Reading a helix face on a CopG domain protein: nanobody changes, one mutant at a time

An aspartate on a target helix sits where two kinds of surface meet. On one side are more acidic residues, and on the other are isoleucines. A binder here has to satisfy both charge and grease. The target is a CopG domain protein from Brachyspira, a member of a family known for binding DNA, and the binder is a nanobody. No lab measurement stands behind this account: the structures are computed, and so is every verdict on whether a mutant improves on its parent.

Target sequence: MVLELPSTLKKNIENIAKEKNISESKLIENAIIEYLEDYYDYKIILEAEERLKKGEELYSIDEVKKDLNIK
Starting nanobody: QVQLQESGGGLVQPGGSLRLSCAASGSVLINNIVGWYRQDPGKGRELVALILSRGRTDYAGSVKGRFTISRDNAKNTVYLEMSSLKPEDTAVYYCNAAVRIGPITADFFWGQGTQVTVSS

Structure prediction before any mutation:
């Protein structure tokens, strides 16, 4: 994958990577990982909100197994 | 195995402040998604404050600017600081921990709730 970035963003990335003593590729990778972690956390919560609106309860898997008496 | 316990609820006048605490018997509050929900009698639970696994926070519009969620990893505790309380904030408040088990799947753990009453 090849990224085309605006020149001002490229300069910011270069400066920050130098400050942190890491490669530009690693800086970009870390930023994307952080974004994706928040993105997936929000998906979990949005799905939970939809279930709560439908009157469903949110339990752990262990609680569901116990309630259903799964052997 | 995992138990959450809310505390700090009570009776307060409009404009007052309260701090709710959520403590856990395990490390479930550390690096996981934690939310404060509230519930009026006969209604569903409403998410009011959220702290994500990386520490990002978010709030319902009705409490933004008045409530602050925070996490103290050393005490394994999550707080809800409530200020400028209004009668419509009266509810049972619940702590919820969402522990990720997949990309979009989590186990959920609830406390038993703490009553907050705001009356003039």
């Amino acid at each position: 994958m090849v990224l085309e970035l605006p020149s001002t963003l490229k300069k910011n990335i270069e400066n920050i990577a130098k400050e942190k003593n890491i490669s530009e590729s690693k800086l970009i990778e870390n930023a994307i990982i952080e974004y994706l972690e928040d993105y997936y956390d929000y998906k979990i919560i949005l799905e939970a909100e939809e279930r709560l609106k439908k009157g469903e309860e949110l339990y752990s898997i262990d609680e569901v197994k116990k309630d259903l008496n799964i052997k | 195995q995992v138990q959450l316990q809310e505390s700090g609820g009570g009776l307060v006048q409009p404009g007052g402040s309260l701090r709710l605490s959520c403590a856990a018997s395990g490390s479930v509050l550390i690096n996981n998604i934690v939310g404060w929900y509230r519930q009026d009698p006969g209604k569903g639970r409403e998410l009011v404050a959220l702290i994500l696994s990386r520490g990002r926070t978010d709030y319902a519009g009705s409490v933004k600017g008045r409530f602050t969620i925070s996490r103290d990893n050393a005490k394994n505790t999550v707080y809800l600081e409530m200020s400028s309380l209004k009668p419509e904030d009266t509810a049972v408040y619940y702590c919820n921990a969402a522990v990720r088990i997949g990309p979009i799947t989590a186990d959920f753990f609830w406390g038993q709730g703490t009553q907050v009453t705001v009356s003039s």

Both chains are numbered sequentially from their first residue. The aspartate is target Asp41. In the starting model, the nanobody's CDR2 covers the acidic side: binder Arg54 forms salt bridges with target Glu34, Glu37 and Asp38, while binder Ser53 hydrogen-bonds to Asp41. Binder Ile33, in CDR1, packs against Asp41, Ile44 and Ile45. CDR3 reaches along the helix towards the target's Tyr59, Ser60 and Ile61. Each mutant below is compared with the parent sequence, the best design so far.

The first mutant, L52H/R56M/D58F, changes three CDR2 residues. It ranks far worse in silico, and the parent stays. In the parent, binder Leu52 packs on target Asp38, Asp41 and Tyr42, while Arg56 and Asp58 both hydrogen-bond to Tyr42. The model finds no reliable placement for the mutant, so the three replacements can't be separated.

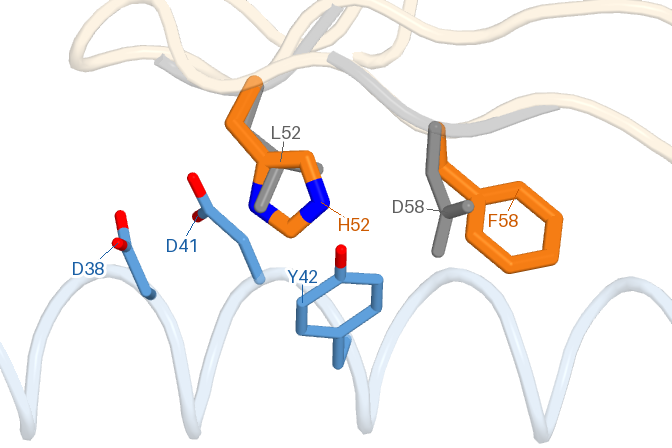
L52H and D58F laid onto the earlier design's pose, with the old side chains in gray, the new ones in orange and target Asp38, Asp41 and Tyr42 in blue. In every panel, a dashed line is a polar contact in that particular model; the text goes by what most predictions agree on, which may be fewer bonds.

Next comes L50T/F108S/F109Y, one replacement in CDR2 and two in CDR3. It ties with the parent in silico, so the parent is kept. Thr50 keeps its packing on target Ile45 but loses Tyr42. Phe108 had packed on Ile44, Ala48, Leu58 and Tyr59, and Ser108 holds no steady contact; nor does Tyr109. The contacts don't explain why so large a loss costs nothing.

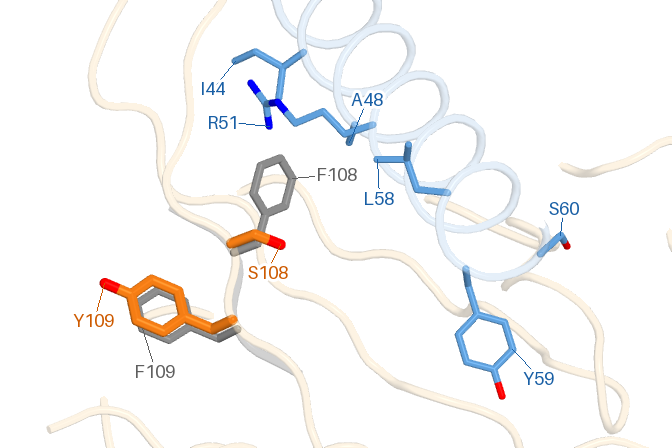
F108S and F109Y in CDR3, shown with target Ile44, Ala48, Arg51, Leu58, Tyr59 and Ser60.

R100L is a single CDR3 replacement, and its predicted rank is level with the parent's, which carries on. Arg100 packs on target Tyr40 and Ile44 and forms a salt bridge with Asp41. Leu100 has no charge to offer and only grazes Asp41 and Ile44. The tie suggests that this salt bridge isn't decisive here.

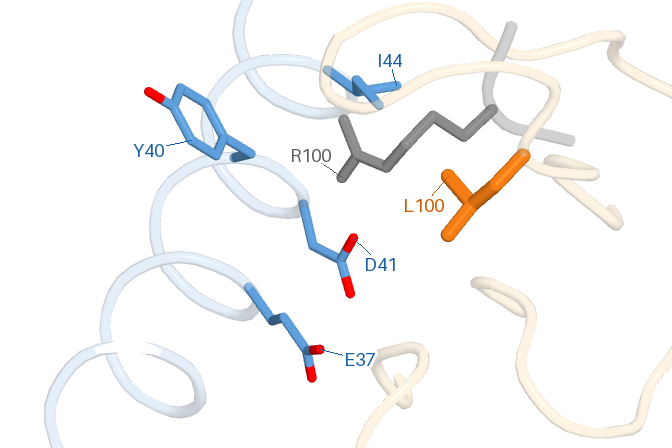
R100L beside target Glu37, Tyr40, Asp41 and Ile44.

S53H/R56K/D107T joins two CDR2 replacements to one in CDR3. Again the prediction shows no real change, and the parent sequence stands. His53 keeps both hydrogen bonds to target Asp41 and adds packing on Glu37. Lys56 gives up the hydrogen bond to Tyr42 but packs on it and on Asp38. Thr107 loses the hydrogen bond that Asp107 made to the backbone of Ile61. Gains in CDR2 may offset losses in CDR3, though the set can't show it.

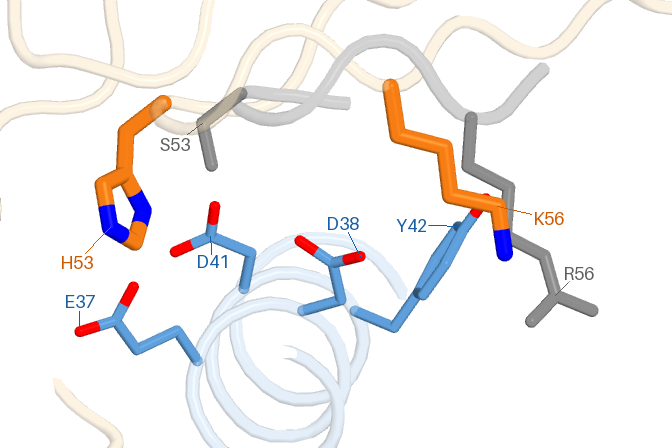
S53H and R56K in CDR2, with target Glu37, Asp38, Asp41 and Tyr42.

With L52R/R100H/I101V, the mutant underperforms the parent by a wide margin in silico and is dropped. Arg52 hydrogen-bonds to the backbone of target Asp38 and packs on Asp41 and Ile45, but the packing on Tyr42 is gone. Nearby, binder Arg56 and Asp58 lose their contacts with Tyr42 too. His100 still reaches Asp41, while Val101 touches nothing steadily. Disruption around Tyr42 is a plausible cause, but no single replacement can be blamed.

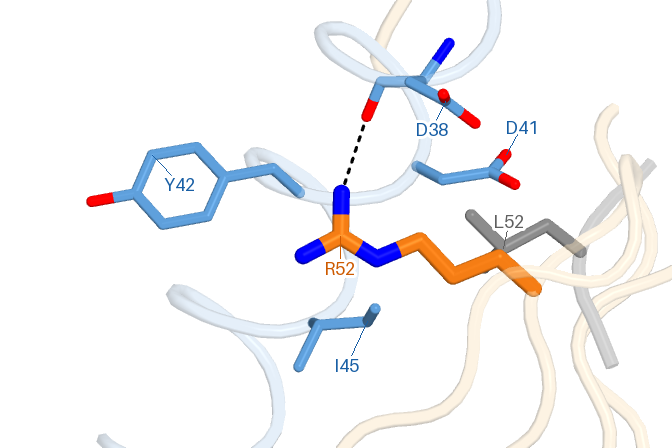
L52R in CDR2, drawn with target Asp38, Asp41, Tyr42 and Ile45.

G102R puts a long, charged side chain at a CDR3 glycine. It ranks about the same in silico, and the parent continues. Gly102 brushes target Ile44, and so does Arg102. The added side chain finds no partner, which fits the flat result.

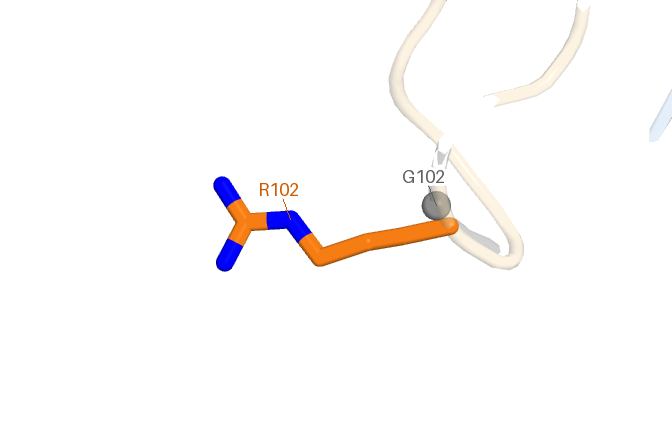
G102R in CDR3, where no target residue is close enough to be drawn.

I104E swaps a greasy CDR3 side chain for an acidic one, with no clear predicted change, so the parent remains. Ile104 packs on target Tyr40 and Lys43. Glu104 keeps both contacts and adds a salt bridge with Lys43. The opposite charges suit each other, but the extra bridge apparently adds little at this edge.

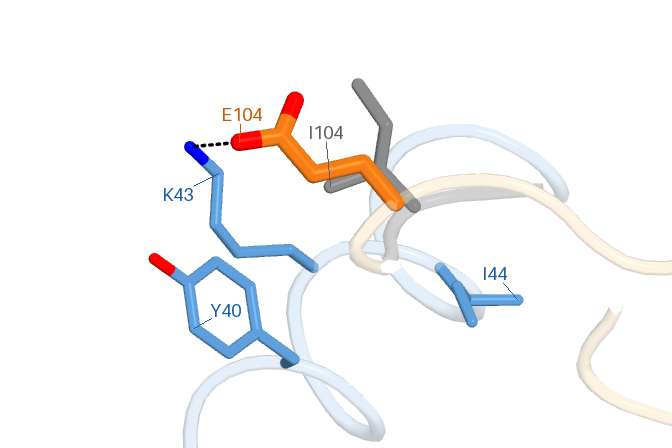
I104E near target Tyr40, Lys43 and Ile44.

L50K/L52T/F109Y brings two CDR2 replacements and one in CDR3. Far worse than its parent in silico, this mutant is set aside. The parent's Leu50 packs on target Tyr42 and Ile45, its Leu52 on Asp38, Asp41 and Tyr42, and its Phe109 on Ser60. With all three changed, the model can't settle on a trustworthy pose, so the contacts don't say which one matters most.

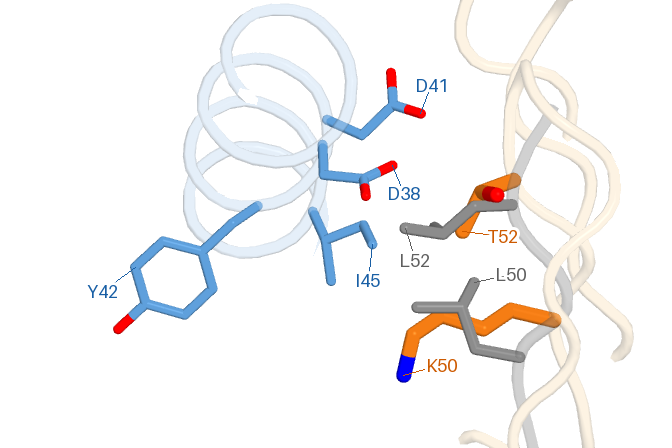
L50K and L52T in CDR2, with target Asp38, Asp41, Tyr42 and Ile45.

L52K tests that CDR2 position alone. The mutant ranks far worse in silico, and the parent is retained. Lysine could in principle suit the nearby acids, yet the predicted complex loses its dependable pose. The likely reason is that Leu52 sits among greasy neighbors, where a charged side chain is poorly matched.

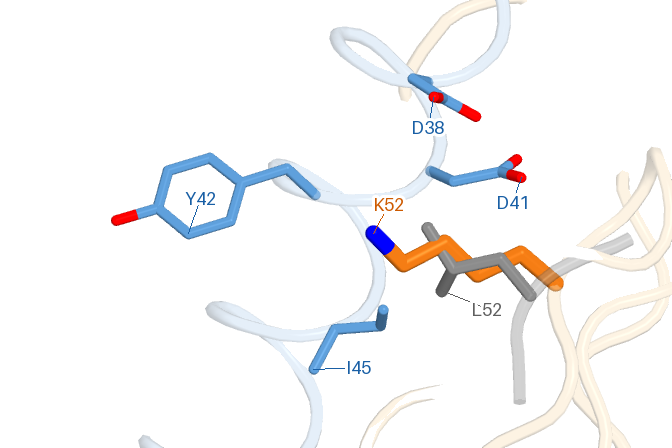
L52K alone, beside target Asp38, Asp41, Tyr42 and Ile45.

R100K/D107G/F109S makes three replacements in CDR3. It outperforms the parent in silico and becomes the new parent sequence. Lys100 keeps the salt bridge with target Asp41 and the packing on Ile44. Gly107 and Ser109 give up most of what Asp107 and Phe109 held, but binder Val2 and Val99 now pack on Ile61, and binder Ile101 packs on Val64. The loop may simply settle closer to this greasy patch, although the three replacements share the credit.

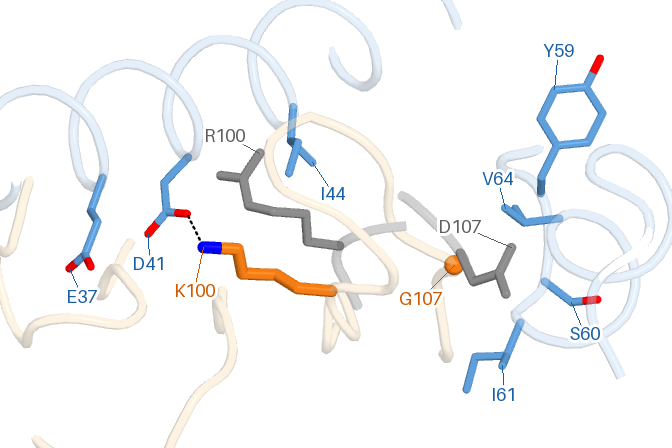
R100K and D107G in CDR3, with target Glu37, Asp41, Ile44, Tyr59, Ser60, Ile61 and Val64.

From that new parent, P103F places an aromatic ring in CDR3. The mutant ranks worse in silico, and the parent holds its place. Pro103 only grazes target Tyr40 and Ile44, whereas Phe103 packs on Leu36, Glu37 and Tyr40. Elsewhere, binder Lys100 loses its packing on Ile44 and Ile101 its packing on Val64. The bulky ring seems to gain its own contacts at its neighbors' expense.

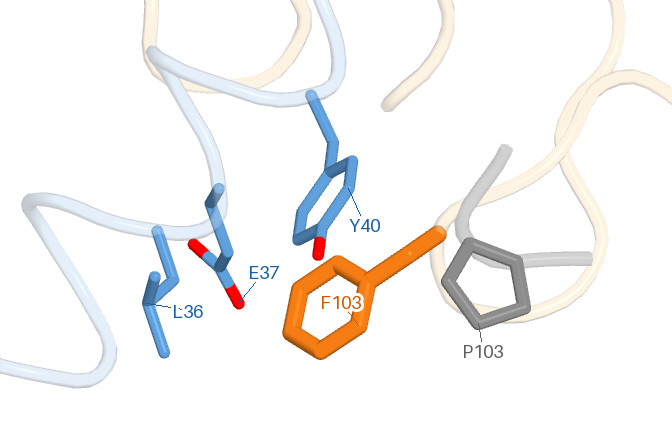
P103F in CDR3, shown with target Leu36, Glu37 and Tyr40.

A106L enlarges a small CDR3 side chain, and the prediction drops far below the parent, which is kept. Both Ala106 and Leu106 pack on target Ile44. Binder Thr105 gains packing on Val64 and Leu68, while Ile104 loses Tyr40. Contact lists alone don't account for so large a fall; crowding by the bigger side chain is one possibility.

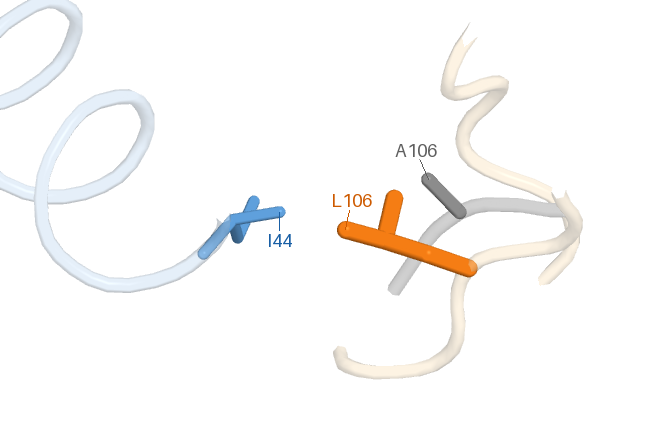
A106L in CDR3 against target Ile44.

G107D returns aspartate to CDR3 in the current parent. In silico it underperforms, so Gly107 stays. Asp107 only skims target Ser60 and Ile61, and the packing of binder Val2 and Val99 on Ile61, and of Ile101 on Val64, disappears. A charged side chain beside this greasy patch probably suits it less well than glycine does.

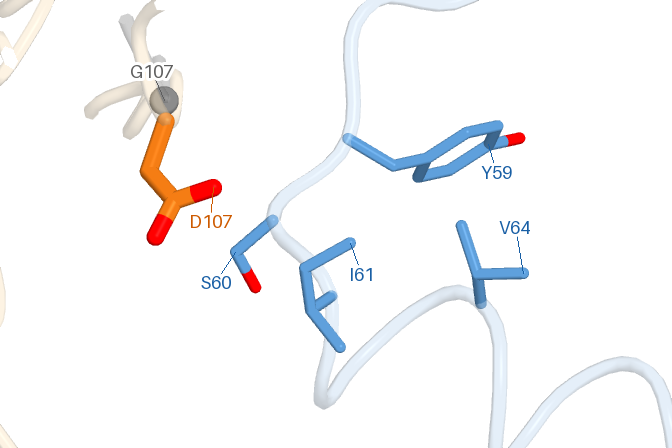
G107D in CDR3, with target Tyr59, Ser60, Ile61 and Val64.

L52K is now tried in the current parent. Its predicted rank is again far worse, and Leu52 is kept. The parent's leucine packs on target Asp38, Asp41 and Tyr42; with lysine, no convincing pose emerges. The changed CDR3 doesn't rescue the replacement, which again suggests a need for a greasy side chain.

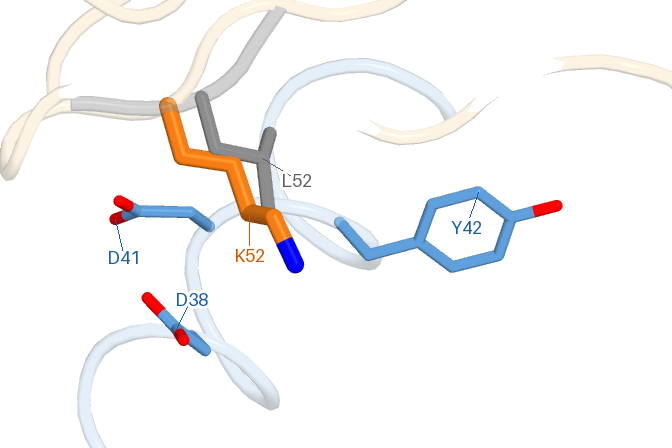
L52K in the current parent, with target Asp38, Asp41 and Tyr42.

I101Y replaces an aliphatic CDR3 side chain with a larger aromatic one. This mutant ranks better in silico and becomes the parent sequence. Ile101 packs on target Val64 alone, while Tyr101 packs on Ile61, Val64, Lys65, Leu68 and Ile70. Its broad ring probably covers more of the greasy patch.

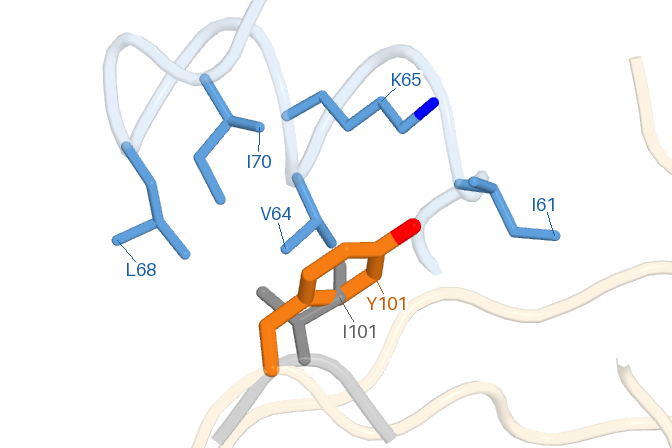
I101Y in CDR3, surrounded by target Ile61, Val64, Lys65, Leu68 and Ile70.

I33M/S53A/Y101R changes one residue in each CDR. The mutant is predicted to be far worse, so the parent is unchanged. Met33 keeps its packing on target Asp41, Ile44 and Ile45. Ala53 retains the backbone hydrogen bond to Asp41 but loses the one from the side chain. Arg101 no longer packs on Ile61 or Lys65. Arginine's charge may fit poorly beside Lys65, but the combination leaves the blame shared.

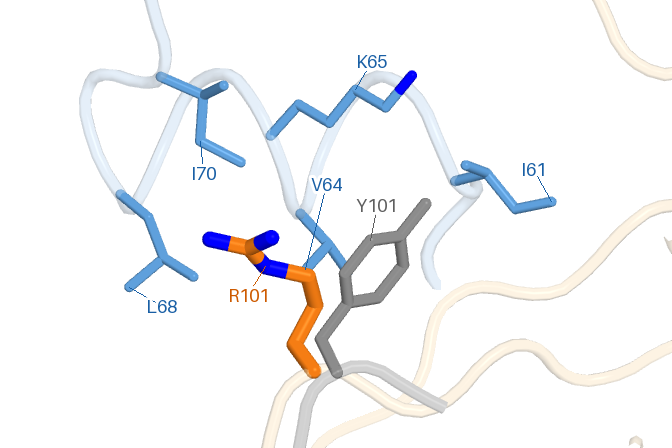
Y101R in CDR3, with target Ile61, Val64, Lys65, Leu68 and Ile70.

I33F/R56I/T105I also spans all three CDRs. It falls far behind the parent in silico and isn't carried forward. Ile33 packs on target Asp41, Ile44 and Ile45, Arg56 hydrogen-bonds to Tyr42, and Thr105 makes only light contacts. The model offers no dependable pose for the mutant, so the effects can't be divided among the three.

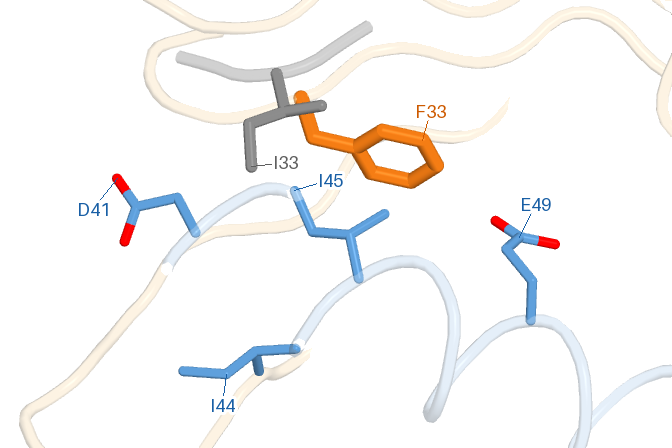
I33F in CDR1, with target Asp41, Ile44, Ile45 and Glu49.

K100R/Y101I/I104Y rearranges CDR3. Its predicted rank is far worse, and the parent remains. Arg100 packs on target Ile44 but loses the salt bridge with Asp41. Ile101 keeps only Ile61 and Val64. Tyr104 leaves Tyr40 to pack on Tyr59, Val64 and Leu68, with a hydrogen bond to Asp67. These new contacts evidently don't make up for the losses, but the damage can't be assigned to one replacement.

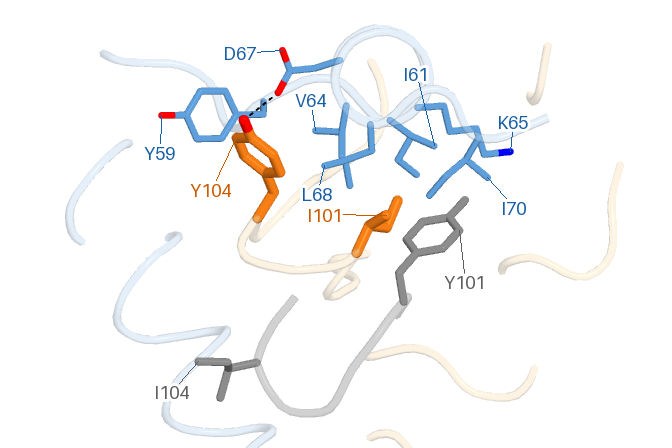
Y101I and I104Y in CDR3, with target Tyr59, Ile61, Val64, Lys65, Asp67, Leu68 and Ile70.

The best design overall is the I101Y mutant, which carries R100K, I101Y, D107G and F109S relative to the start. It ranks better than the starting nanobody in silico, with moderate confidence in its predicted interface.

Final nanobody: QVQLQESGGGLVQPGGSLRLSCAASGSVLINNIVGWYRQDPGKGRELVALILSRGRTDYAGSVKGRFTISRDNAKNTVYLEMSSLKPEDTAVYYCNAAVKYGPITAGFSWGQGTQVTVSS

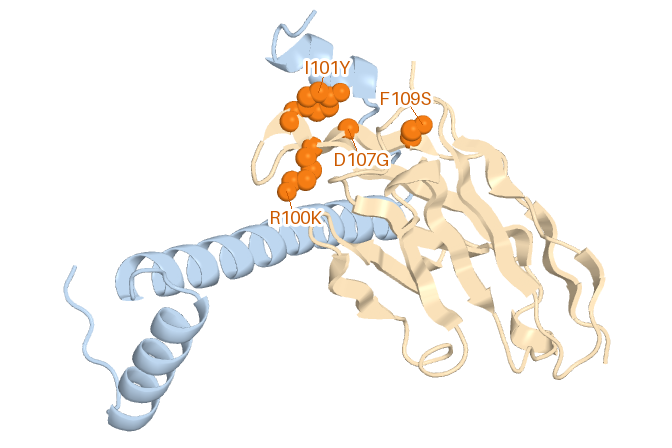
The whole final complex, with the target in pale blue, the nanobody in pale orange and the side chains that differ from the start as orange spheres.

What does this target want from a binder? The predictions most clearly favor leucine at binder position 52, packed against Asp38, Asp41 and Tyr42. Lysine fails there twice on its own, and histidine, arginine and threonine all appear in failing combinations. Around it, the model keeps Arg54 facing the acidic residues and Ser53 bonded to Asp41. Arg54 was never varied, so its importance is inferred from its contacts.

In CDR3, the predictions favor a broad aromatic side chain at position 101, over the patch formed by Ile61, Val64, Leu68 and Ile70. Tyrosine beats isoleucine there directly; the arginine result is tangled with other changes. Small residues suit positions 106 and 107: leucine at 106 and aspartate at 107 each do worse alone in the improved parent. Phenylalanine at 103 is also best avoided.

Position 100 is less settled. Lysine sits in the best design and bridges to Asp41, yet leucine matched arginine in the starting one. Position 102 tolerates arginine, and position 104 tolerates glutamate, at least in the starting design. The broader lesson is that a new contact, even a salt bridge, doesn't guarantee a better prediction. What the predictions favor is greasy packing at the center, with charge reserved for places where it meets an opposite partner.